# Fitting an antibody to a DUF86 domain-containing protein

How do you grip a surface that mixes charges of both signs with oily side chains and exposed backbone? Every polar group a binder covers gives up water and needs something in return, while every nonpolar patch calls for a matching shape. That is the problem at this largely helical site on a DUF86 domain-containing protein from Bacillota.

The target: MTGKDRIILQKISTYIDDVIQYIDGFSFENFMADKKTISASAFSVSQIGELAKEISRDTQEKHDHIPWKSIRGMRNKIVHDYENIDLAVLWGTITKSLPELARQINAVLYQEIEEINILDDEEATKSER

The starting antibody Fv: VH: QVQLQESGPGLVKPSETLSLTCTVSGFSDLSSDWHWVRQAPGKGLEWLGVISEFGIMNYNTPFTSRLTISVDTSKNQFSLKLSSVTAADTAVYYCARARGGALLHWGQGTLVTVSS VL: EIVLTQSPDFQSVTPKEKVTITCRASQSVRTDLHWYQQKPDQSPKLLIKHASTLQSGIPSRFSGSGSGTDFTLTINSLEAEDAATYYCQQTKSDQDTFGQGTKLEIK

Modelled complex:
């Protein structure tokens, strides 16, 4: 994994953490009424998709359990046209999909750290997390 | 070995909803990108959309308002619903599993005819 | 939308000959370009991923090359079983697209 890929993955993880925090303590009804939170959430989801487009093919192939294609395009279902946001899909993405994506992204970041430690110990054995 | 099988009604009336299910076997989970692709008679391949097991999805732009793709991990199934169908939606429908972006595993396909 | 244009649309070929099929993208897809074979009444089969990586179980007479906008599928010493329609696909964008197909027939 390149240093550029690691930075991109860290940014994705940060956007996920941010959007989960934006809606912390909200019901779906409260979310639908909060235009500021809706806008911040839609922006964050869109940025995650844009960042995923920049991950190298080698990293995508190494971690092919991550749904890279779906992530790159996920805003398309949420934002239909001019000023239209599908609030139910946006809410479901944040509450049900992004927490699992965060776990997968963080597992990739942890694997890089573990690989460095193995090479420093002069062992080429590599573990997936 | 991974196997995919499409199932659903072969005949659908205009203006109704086309509904298909892809059943996955030989694989213990759905942790990949799962695609729907169709092919009208005598025509080429047309990508419809993709979904992950997490429910993250992306659709081909012209289908965004009519298409719903869903996943049921307890049954190892992905589903397709296409609303307000016309004769132009007559096609063989395939489900497929992607590896590295490429569609490695394909179902056998199922013909859906839209006719009165 | 990235448009893929294949050439030729149709070719009648003699066994043992070399066949070349091209795929041209309307903008760069880097190497995110894949090739499929589809025989009559069958599902497509992946031949080559990422422009040049031959898939397991595919005969070595198949090869792929190219990057950016110009890609080529080559069949060295065509066999009768290679009569099929061939499609390219790009996955660079968030909207997958296929070429229109190239049909090969045996003379």
């Amino acid at each position: 994994m390149t240093g550029k890929d690691r930075i991109i993955l860290q940014k994705i993880s940060t956007y996920i953490d941010d959007v989960i925090q934006y809606i912390d303590g909200f019901s779906f009804e409260n979310f639908m009424a909060d235009k500021k939170t809706i806008s911040a959430s839609a922006f964050s989801v869109s940025q995650i998709g844009e960042l995923a487009k920049e991950i190298s093919r080698d990293t995508q192939e190494k971690h092919d359990h991550i749904p890279w294609k779906s992530i790159r395009g996920m805003r398309n279902k949420i934002v239909h046209d001019y000023e239209n946001i599908d609030l139910a899909v946006l809410w479901g993405t944040i509450t049900k999909s992004l927490p699992e994506l965060a776990r997968q992204i963080n597992a990739v970041l942890y694997q890089e750290i573990e690989e460095i430690n193995i090479l420093d110990d002069e062992e080429a054995t590599k573990s997936e997390r | 070995q991974v196997q995919l099988q499409e199932s659903g009604p072969g005949l659908v009336k205009p203006s109704e909803t086309l509904s298909l299910t892809c059943t996955v076997s030989g694989f213990s989970d759905l942790s990949s990108d799962w695609h729907w692709v169709r092919q009208a008679p005598g025509k080429g391949l047309e990508w419809l959309g993709v979904i992950s097991e997490f429910g993250i999805m992306n659709y081909n732009t012209p289908f965004t308002s009519r298409l719903t793709i869903s996943v049921d991990t307890s049954k190892n199934q992905f589903s397709l619903k296409l609303s307000s169908v016309t004769a132009a939606d007559t096609a063989v429908y395939y489900c497929a599993r992607a590896r590295g972006g490429a569609l490695l595993h394909w179902g056998q396909g199922t013909l859906v005819t839209v006719s009165s | 939308e990235i448009v893929l244009t294949q050439s030729p649309d149709f070719q009648s070929v003699t066994p043992k000959e070399k066949v070349t099929i091209t795929c041209r993208a309307s903008q760069s897809v880097r190497t995110d370009l894949h090739w499929y074979q589809q025989k009559p009444d069958q599902s497509p089969k992946l031949l080559i991923k990422h422009a040049s990586t031959l898939q397991s179980g595919i005969p070595s007479r198949f090869s792929g090359s190219g990057s950016g906008t110009d890609f080529t599928l080559t069949i060295n010493s065509l066999e009768a079983e290679d009569a099929a329609t061939y499609y390219c696909q790009q996955t660079k964008s968030d909207q997958d697209t296929f070429g229109q197909g190239t049909k090969l027939e045996i003379k």

All structures and binding outcomes here are computed rather than measured, and they may be mistaken. Antibody residues are marked heavy or light and numbered sequentially along each chain; all other residues belong to the target.

## Heavy Tyr59 to Glu and light Ser93 to Tyr

So, heavy Tyr59 to Glu with light Ser93 to Tyr: good idea or bad idea for binding? Bad idea; predicted binding drops below that of the start. Heavy Tyr59 rests against Lys77, and the backbone of light Ser93 hydrogen-bonds to Lys69. The new design cannot be placed reliably on the target, so its contacts are unknown, and either change could be responsible.

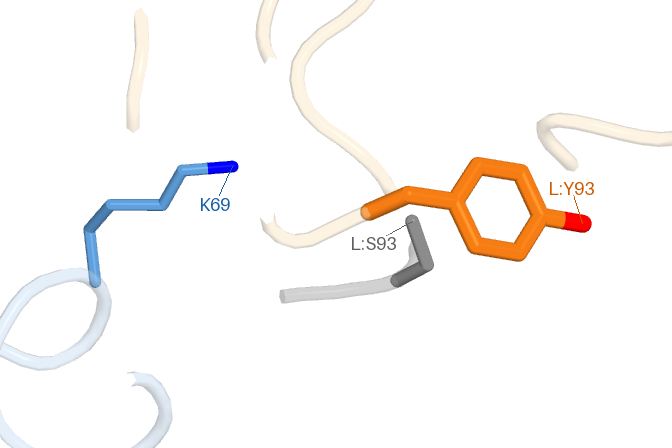
Light Ser93 to Tyr beside target Lys69, with the old side chain gray, the new one orange and the target residue blue. These views use one predicted model apiece and draw its polar contacts as dashes; the discussion ignores those that don't recur across predictions.

## Heavy Asn58 to Glu

Tighter or looser binding after heavy Asn58 to Glu? Looser, by prediction. The asparagine lies against Gly73 and Asn76 and hydrogen-bonds to the latter. Where the glutamate would sit is uncertain, but a longer, charged side chain that cannot donate a hydrogen bond plausibly fits this close approach poorly.

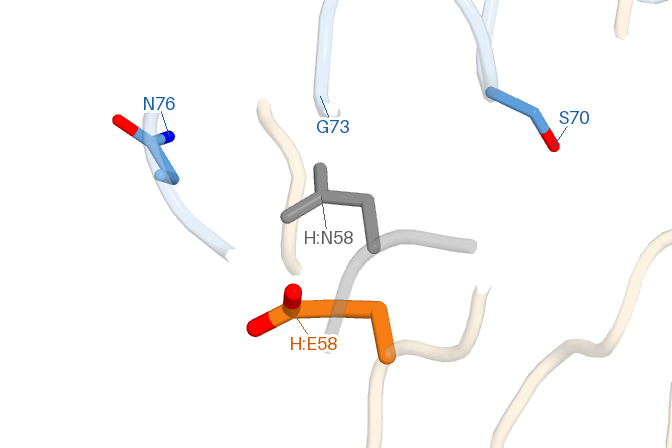
Heavy Asn58 to Glu with target Ser70, Gly73 and Asn76.

## Heavy Ile56 to Glu

Is complex formation favoured or disfavoured by heavy Ile56 to Glu? Disfavoured, in the model. This CDR-H2 isoleucine nestles among Ser70, Ile71, Met74, Ser97 and Leu101. No dependable complex emerges with glutamate, probably because stripping water from a carboxylate is costly on such an oily patch.

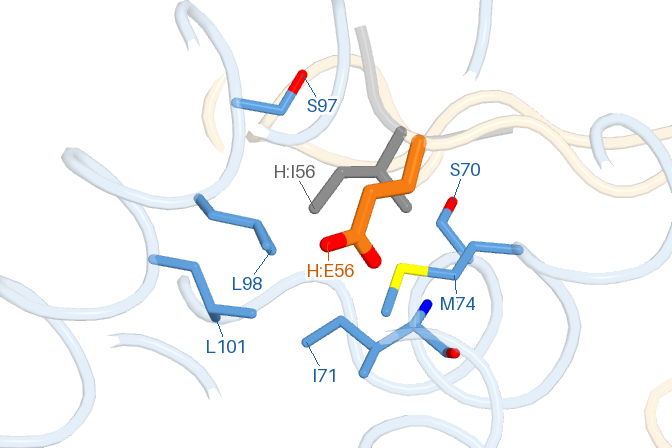
Heavy Ile56 to Glu, laid onto the earlier pose, among target Ile71, Met74 and Leu101.

## Light Asp96 to Leu

Is light Asp96 to Leu a gain-of-affinity change? No, it reduces predicted affinity. This CDR-L3 aspartate forms a salt bridge with Lys69. The leucine design has no clear docking position, and a hydrocarbon would presumably leave the lysine's charge less well compensated.

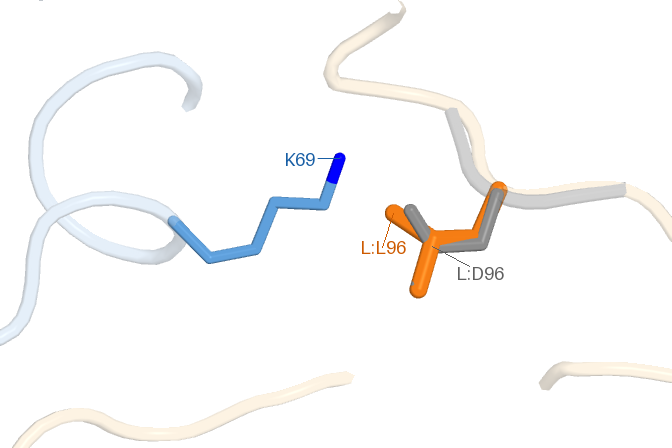
Light Asp96 to Leu, laid onto the earlier pose, beside target Lys69.

## Heavy Asp33 to Trp

What happens to binding with heavy Asp33 to Trp? It is predicted to deteriorate. This CDR-H1 aspartate sits against Pro67 and Lys69, hydrogen-bonding to the backbone of Lys69 and Ser70 and to the Ser70 side chain. A helix begins here, and its exposed backbone NH groups are natural partners for a carboxylate. Tryptophan gives no trustworthy placement, and its bulky ring is unlikely to replace those bonds.

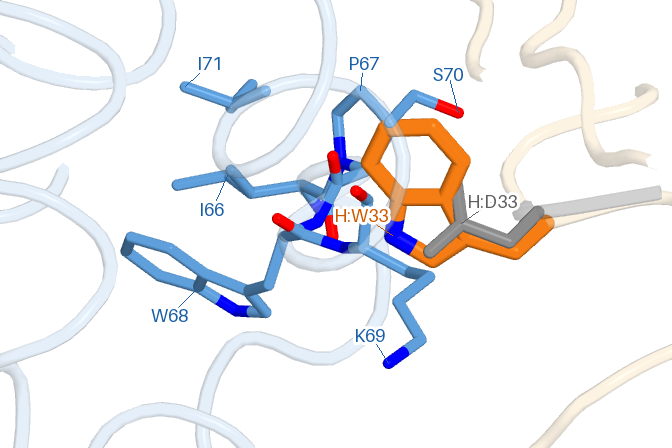
Heavy Asp33 to Trp, laid onto the earlier pose, near target Pro67, Lys69 and Ser70.

## Heavy Asp33 to Glu

True or false: heavy Asp33 to Glu boosts affinity? True, computed affinity rises greatly, and this becomes the best design so far. Glutamate keeps the charge and the same contacts with Pro67, Lys69 and Ser70. Elsewhere, heavy Thr64 meets His80, the backbone of heavy Leu67 bonds to Lys77, and light Asp94 touches Arg72, while heavy Asn58 loses its packing against Asn76. The extra methylene may let the antibody settle differently while keeping its hold on the helix.

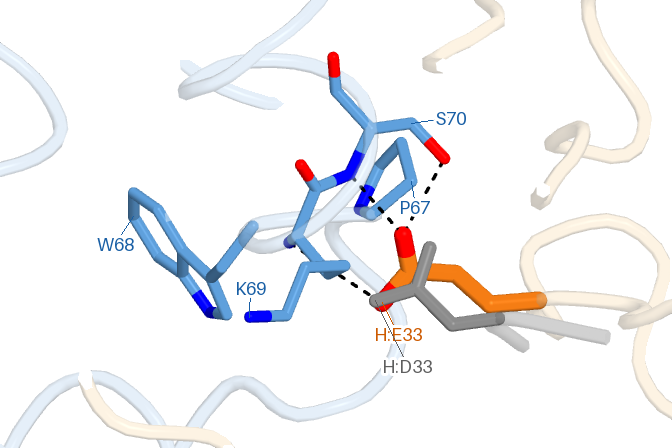
Heavy Asp33 to Glu with target Pro67, Trp68, Lys69 and Ser70.

## Heavy Gly100 to Lys

Now, heavy Gly100 to Lys: good idea or bad idea? Good idea; predicted affinity rises, and the change is carried forward. The CDR-H3 glycine has no lasting contact, whereas lysine lies against Glu61 and bonds through its backbone to Asp64. A positive side chain plausibly suits these acidic neighbours, although no salt bridge appears. Heavy Asn58 also gains a bond to the Lys69 backbone, and heavy Thr64 leaves His80.

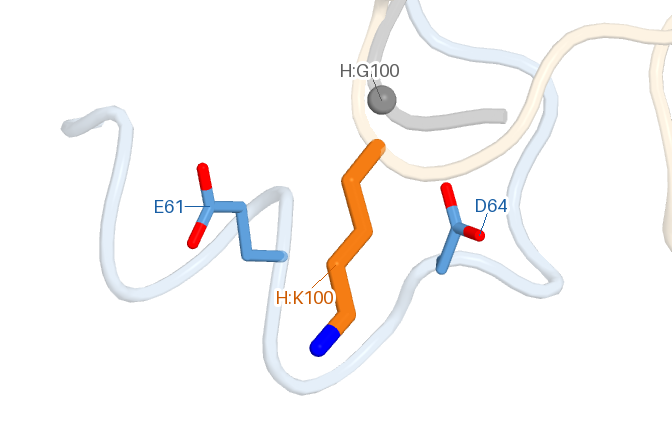
Heavy Gly100 to Lys with target Glu61 and Asp64.

## Heavy Asn58 to Ile and heavy Tyr59 to Leu

Tighter or looser after heavy Asn58 to Ile and heavy Tyr59 to Leu? Much looser than the best design so far, the model says. Isoleucine has no polar side chain to reproduce the asparagine's bonds to Asn76 and the Lys69 backbone, and leucine removes the aromatic ring beside Lys77. The resulting complex is uncertain, and we cannot divide the loss between the changes.

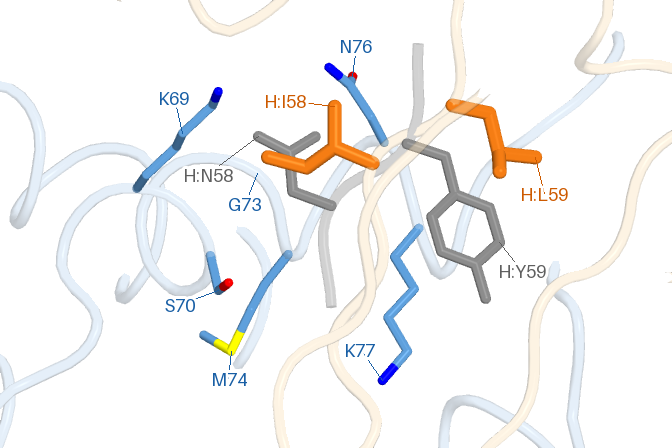
Heavy Asn58 to Ile and heavy Tyr59 to Leu with target Lys69, Asn76 and Lys77.

## Heavy His35 to Gly and light Asp94 to Gly

Do heavy His35 to Gly and light Asp94 to Gly favour or disfavour the complex? They strongly disfavour it, by prediction. Heavy His35 only grazes Lys69, while light Asp94 lies against Arg72 and Gly73 and hydrogen-bonds to Asn76. With both side chains gone, no convincing arrangement emerges. Lost contacts or a floppier backbone could contribute, but neither change is tested alone.

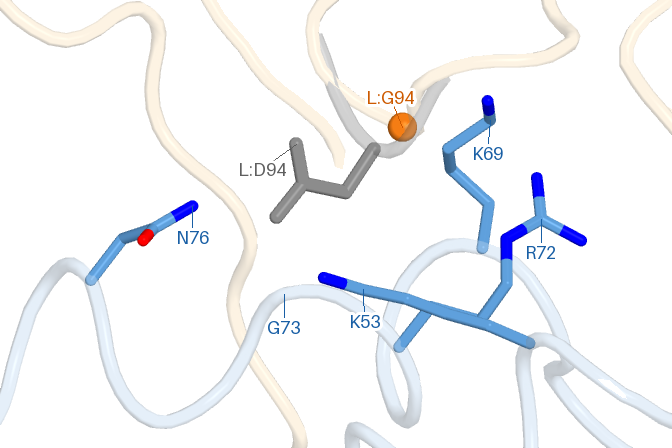
Light Asp94 to Gly, laid onto the earlier pose, near target Arg72, Gly73 and Asn76.

## Heavy Glu33 to Lys and light Asp96 to Ser

Does heavy Glu33 to Lys with light Asp96 to Ser gain affinity? No, modelled affinity falls sharply. Both acids engage Lys69, the heavy one at its backbone and the light one at its charged tip. The new geometry is unresolved, but the pair removes the salt bridge and probably brings positive charge to a spot that repels it. Their separate shares are unknown.

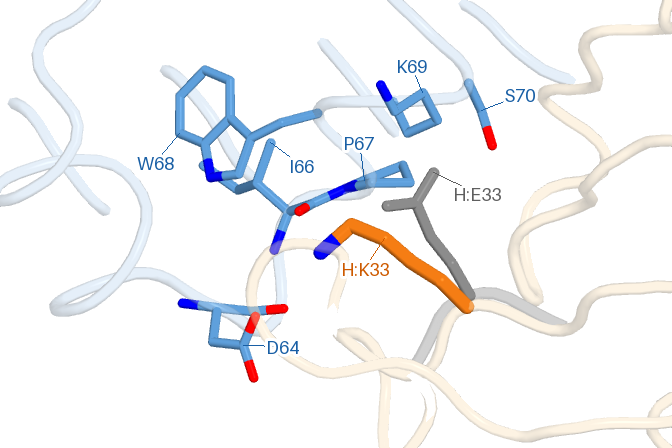
Heavy Glu33 to Lys, laid onto the earlier pose, near target Pro67, Lys69 and Ser70.

## Heavy Ser32 to Gly

What happens when the antibody carries heavy Ser32 to Gly? Binding is expected to improve, making this the best design so far. Serine has no persistent contact, and glycine only brushes Asp64, His65 and Pro67, while heavy Asn58 loses its bond to the Lys69 backbone. These contacts do not explain the gain; glycine may simply let CDR-H1 bend closer.

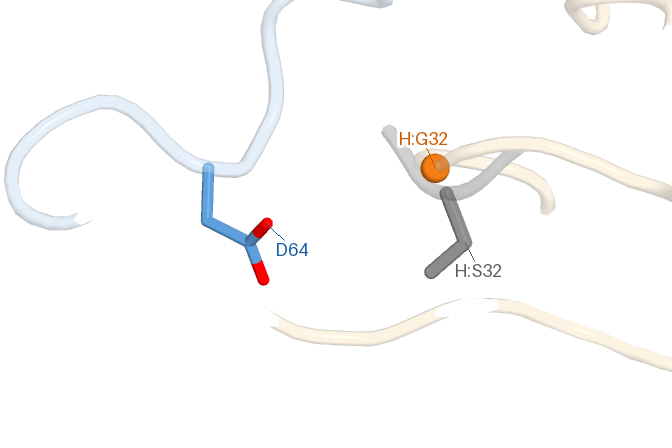
Heavy Ser32 to Gly near target Asp64.

## Heavy Arg99 to Glu

True or false: heavy Arg99 to Glu raises affinity? False; predicted affinity stays about level, and arginine is retained. Its salt bridge with Asp64 gives way to a glancing contact. Why reversing the charge costs so little is unclear, though a salt bridge competing with water often contributes little overall.

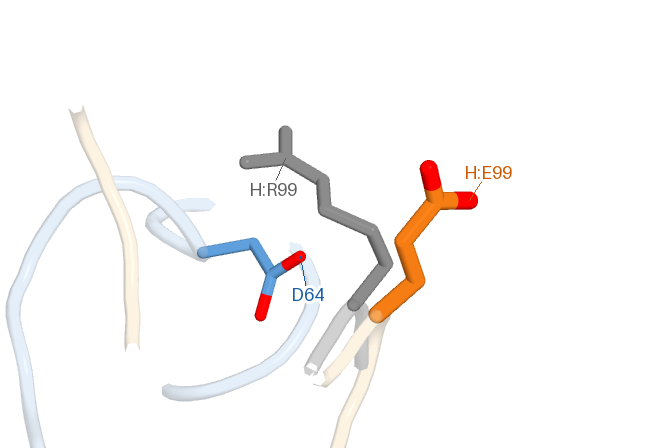
Heavy Arg99 to Glu beside target Asp64.

## Heavy Glu33 to Asp and heavy Glu53 to Tyr

How about heavy Glu33 to Asp with heavy Glu53 to Tyr: good idea or bad? Good idea; computed affinity rises, and both changes are kept. Aspartate preserves the glutamate's contacts and adds a bond to the Trp68 backbone. Heavy Glu53 has no regular partner, whereas tyrosine leans on Glu100 and hydrogen-bonds to it, perhaps also relieving repulsion between acids.

New hydrogen bonds also join the backbones of heavy Gly32 and His65, the heavy Ser52 backbone and Ser70, and light His50 and Arg57, while heavy Leu67 releases Lys77. Neither change earns the credit alone, and the earlier preference for glutamate at heavy position 33 may depend on its surroundings.

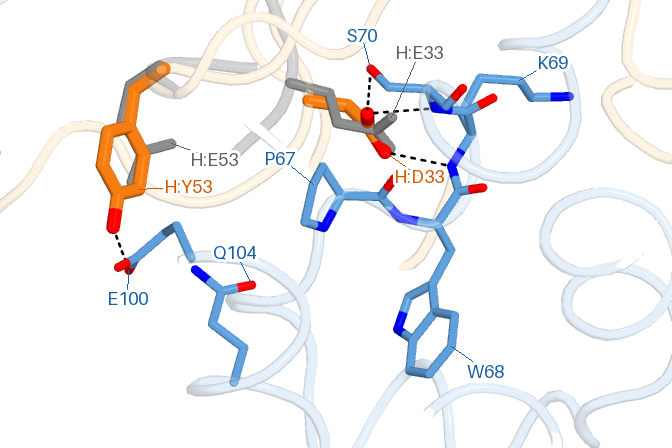
Heavy Glu33 to Asp and heavy Glu53 to Tyr with target Trp68, Lys69, Ser70 and Glu100.

## Heavy Arg99 to Lys

Tighter or looser after heavy Arg99 to Lys? Neither, really, by prediction, so arginine stays. Lysine keeps the Asp64 salt bridge but lacks the bond to that residue's backbone, and heavy Ser52 loses its bond to Ser70. Taken with the glutamate result, this suggests a tolerant position.

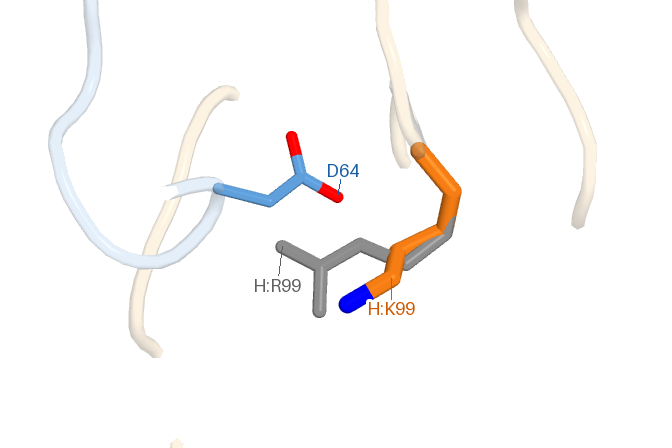
Heavy Arg99 to Lys beside target Asp64.

## Heavy Gly32 to Ser

Is complex formation favoured or disfavoured by heavy Gly32 to Ser? Strongly disfavoured, in the model. The backbone bond to His65 disappears, leaving faint contact with His65 and Pro67, and light His50 loses its bond to Arg57. Glycine probably permits a backbone shape or close approach that even serine hinders.

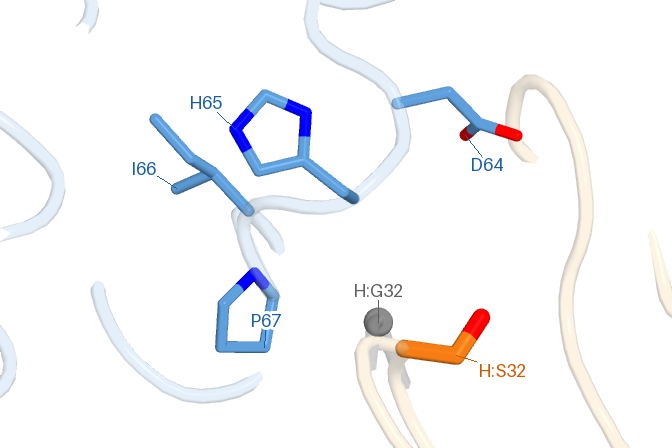
Heavy Gly32 to Ser with target Asp64, His65, Ile66 and Pro67.

## Heavy Ile56 to Glu and heavy Met57 to Val

Is heavy Ile56 to Glu with heavy Met57 to Val a gain-of-affinity pair? No, predicted affinity drops steeply. Glutamate still touches Ser70 and Met74, forms a salt bridge with Lys77 and hydrogen-bonds to Ser97. Valine rests against Lys77, whereas methionine only skims Ser70, Gly73 and Met74.

However, heavy position 56 loses Leu101, and heavy Phe54 loses Leu101, Gln104 and its backbone bond to Ser97. The new polar contacts apparently cannot repay the lost packing. That fits the earlier result for heavy Glu56 alone, though valine may contribute.

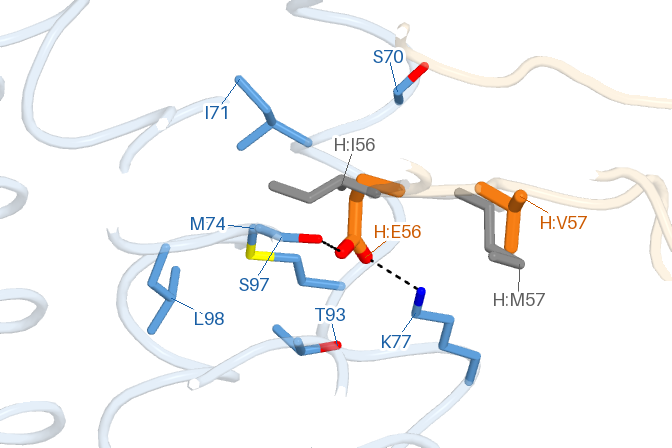
Heavy Ile56 to Glu and heavy Met57 to Val with target Ser70, Met74, Lys77 and Ser97.

## Heavy Gly32 to Trp

What happens to binding with heavy Gly32 to Trp? It is predicted to deteriorate badly. Glycine meets His65 backbone to backbone, and the tryptophan design finds no credible fit. As with serine, a side chain here probably obstructs that approach.

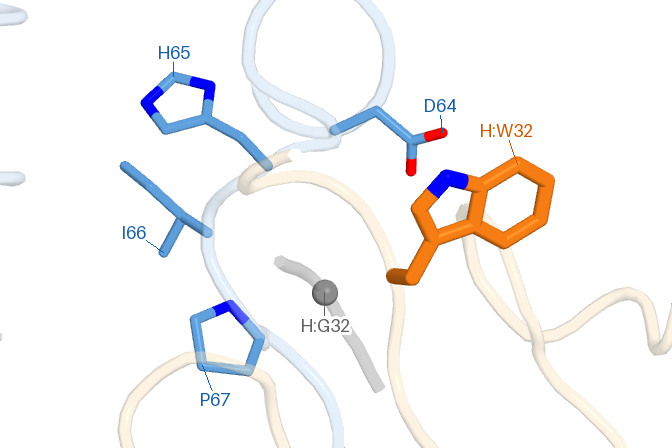
Heavy Gly32 to Trp, laid onto the earlier pose, near target His65 and Pro67.

## What does this target want from a binder?

The best design overall carries heavy Ser32 to Gly, heavy Glu53 to Tyr and heavy Gly100 to Lys, with heavy position 33 back at aspartate. It is predicted to bind far better than the start, through a confidently modelled interface.

Its sequence: VH: QVQLQESGPGLVKPSETLSLTCTVSGFSDLSGDWHWVRQAPGKGLEWLGVISYFGIMNYNTPFTSRLTISVDTSKNQFSLKLSSVTAADTAVYYCARARKGALLHWGQGTLVTVSS VL: EIVLTQSPDFQSVTPKEKVTITCRASQSVRTDLHWYQQKPDQSPKLLIKHASTLQSGIPSRFSGSGSGTDFTLTINSLEAEDAATYYCQQTKSDQDTFGQGTKLEIK

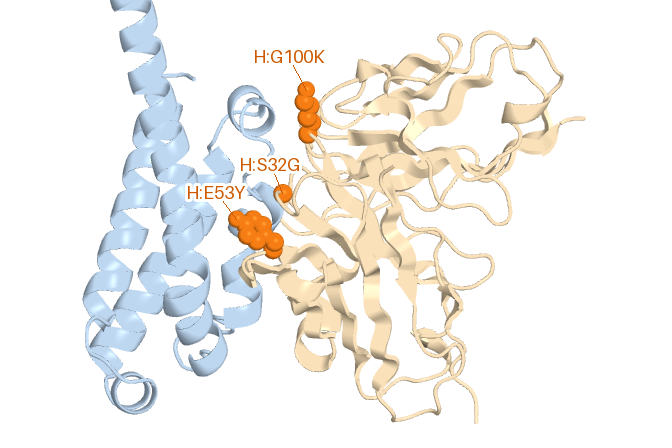
The whole final complex, with the target pale blue, the antibody pale orange and side chains that differ from the start as orange spheres.

The predictions favour an acid at heavy position 33 to cap the helix at Lys69 and Ser70, with heavy Gly32 beside it to approach His65 and light Asp96 to pair with Lys69. They favour nonpolar heavy Ile56 over Met74 and Leu101, alongside the ring of heavy Phe54, and the small neutral amide of heavy Asn58 against Gly73 and Asn76.

Near the target's acids, they favour heavy Lys100 by Glu61 and, on the evidence of a paired change, heavy Tyr53 by Glu100. Heavy position 99 accepts arginine, lysine or glutamate about equally. The predictions argue against adding a side chain at heavy position 32, removing the acids around Lys69, or putting glutamate at heavy position 56 or 58, even when a new salt bridge is on offer.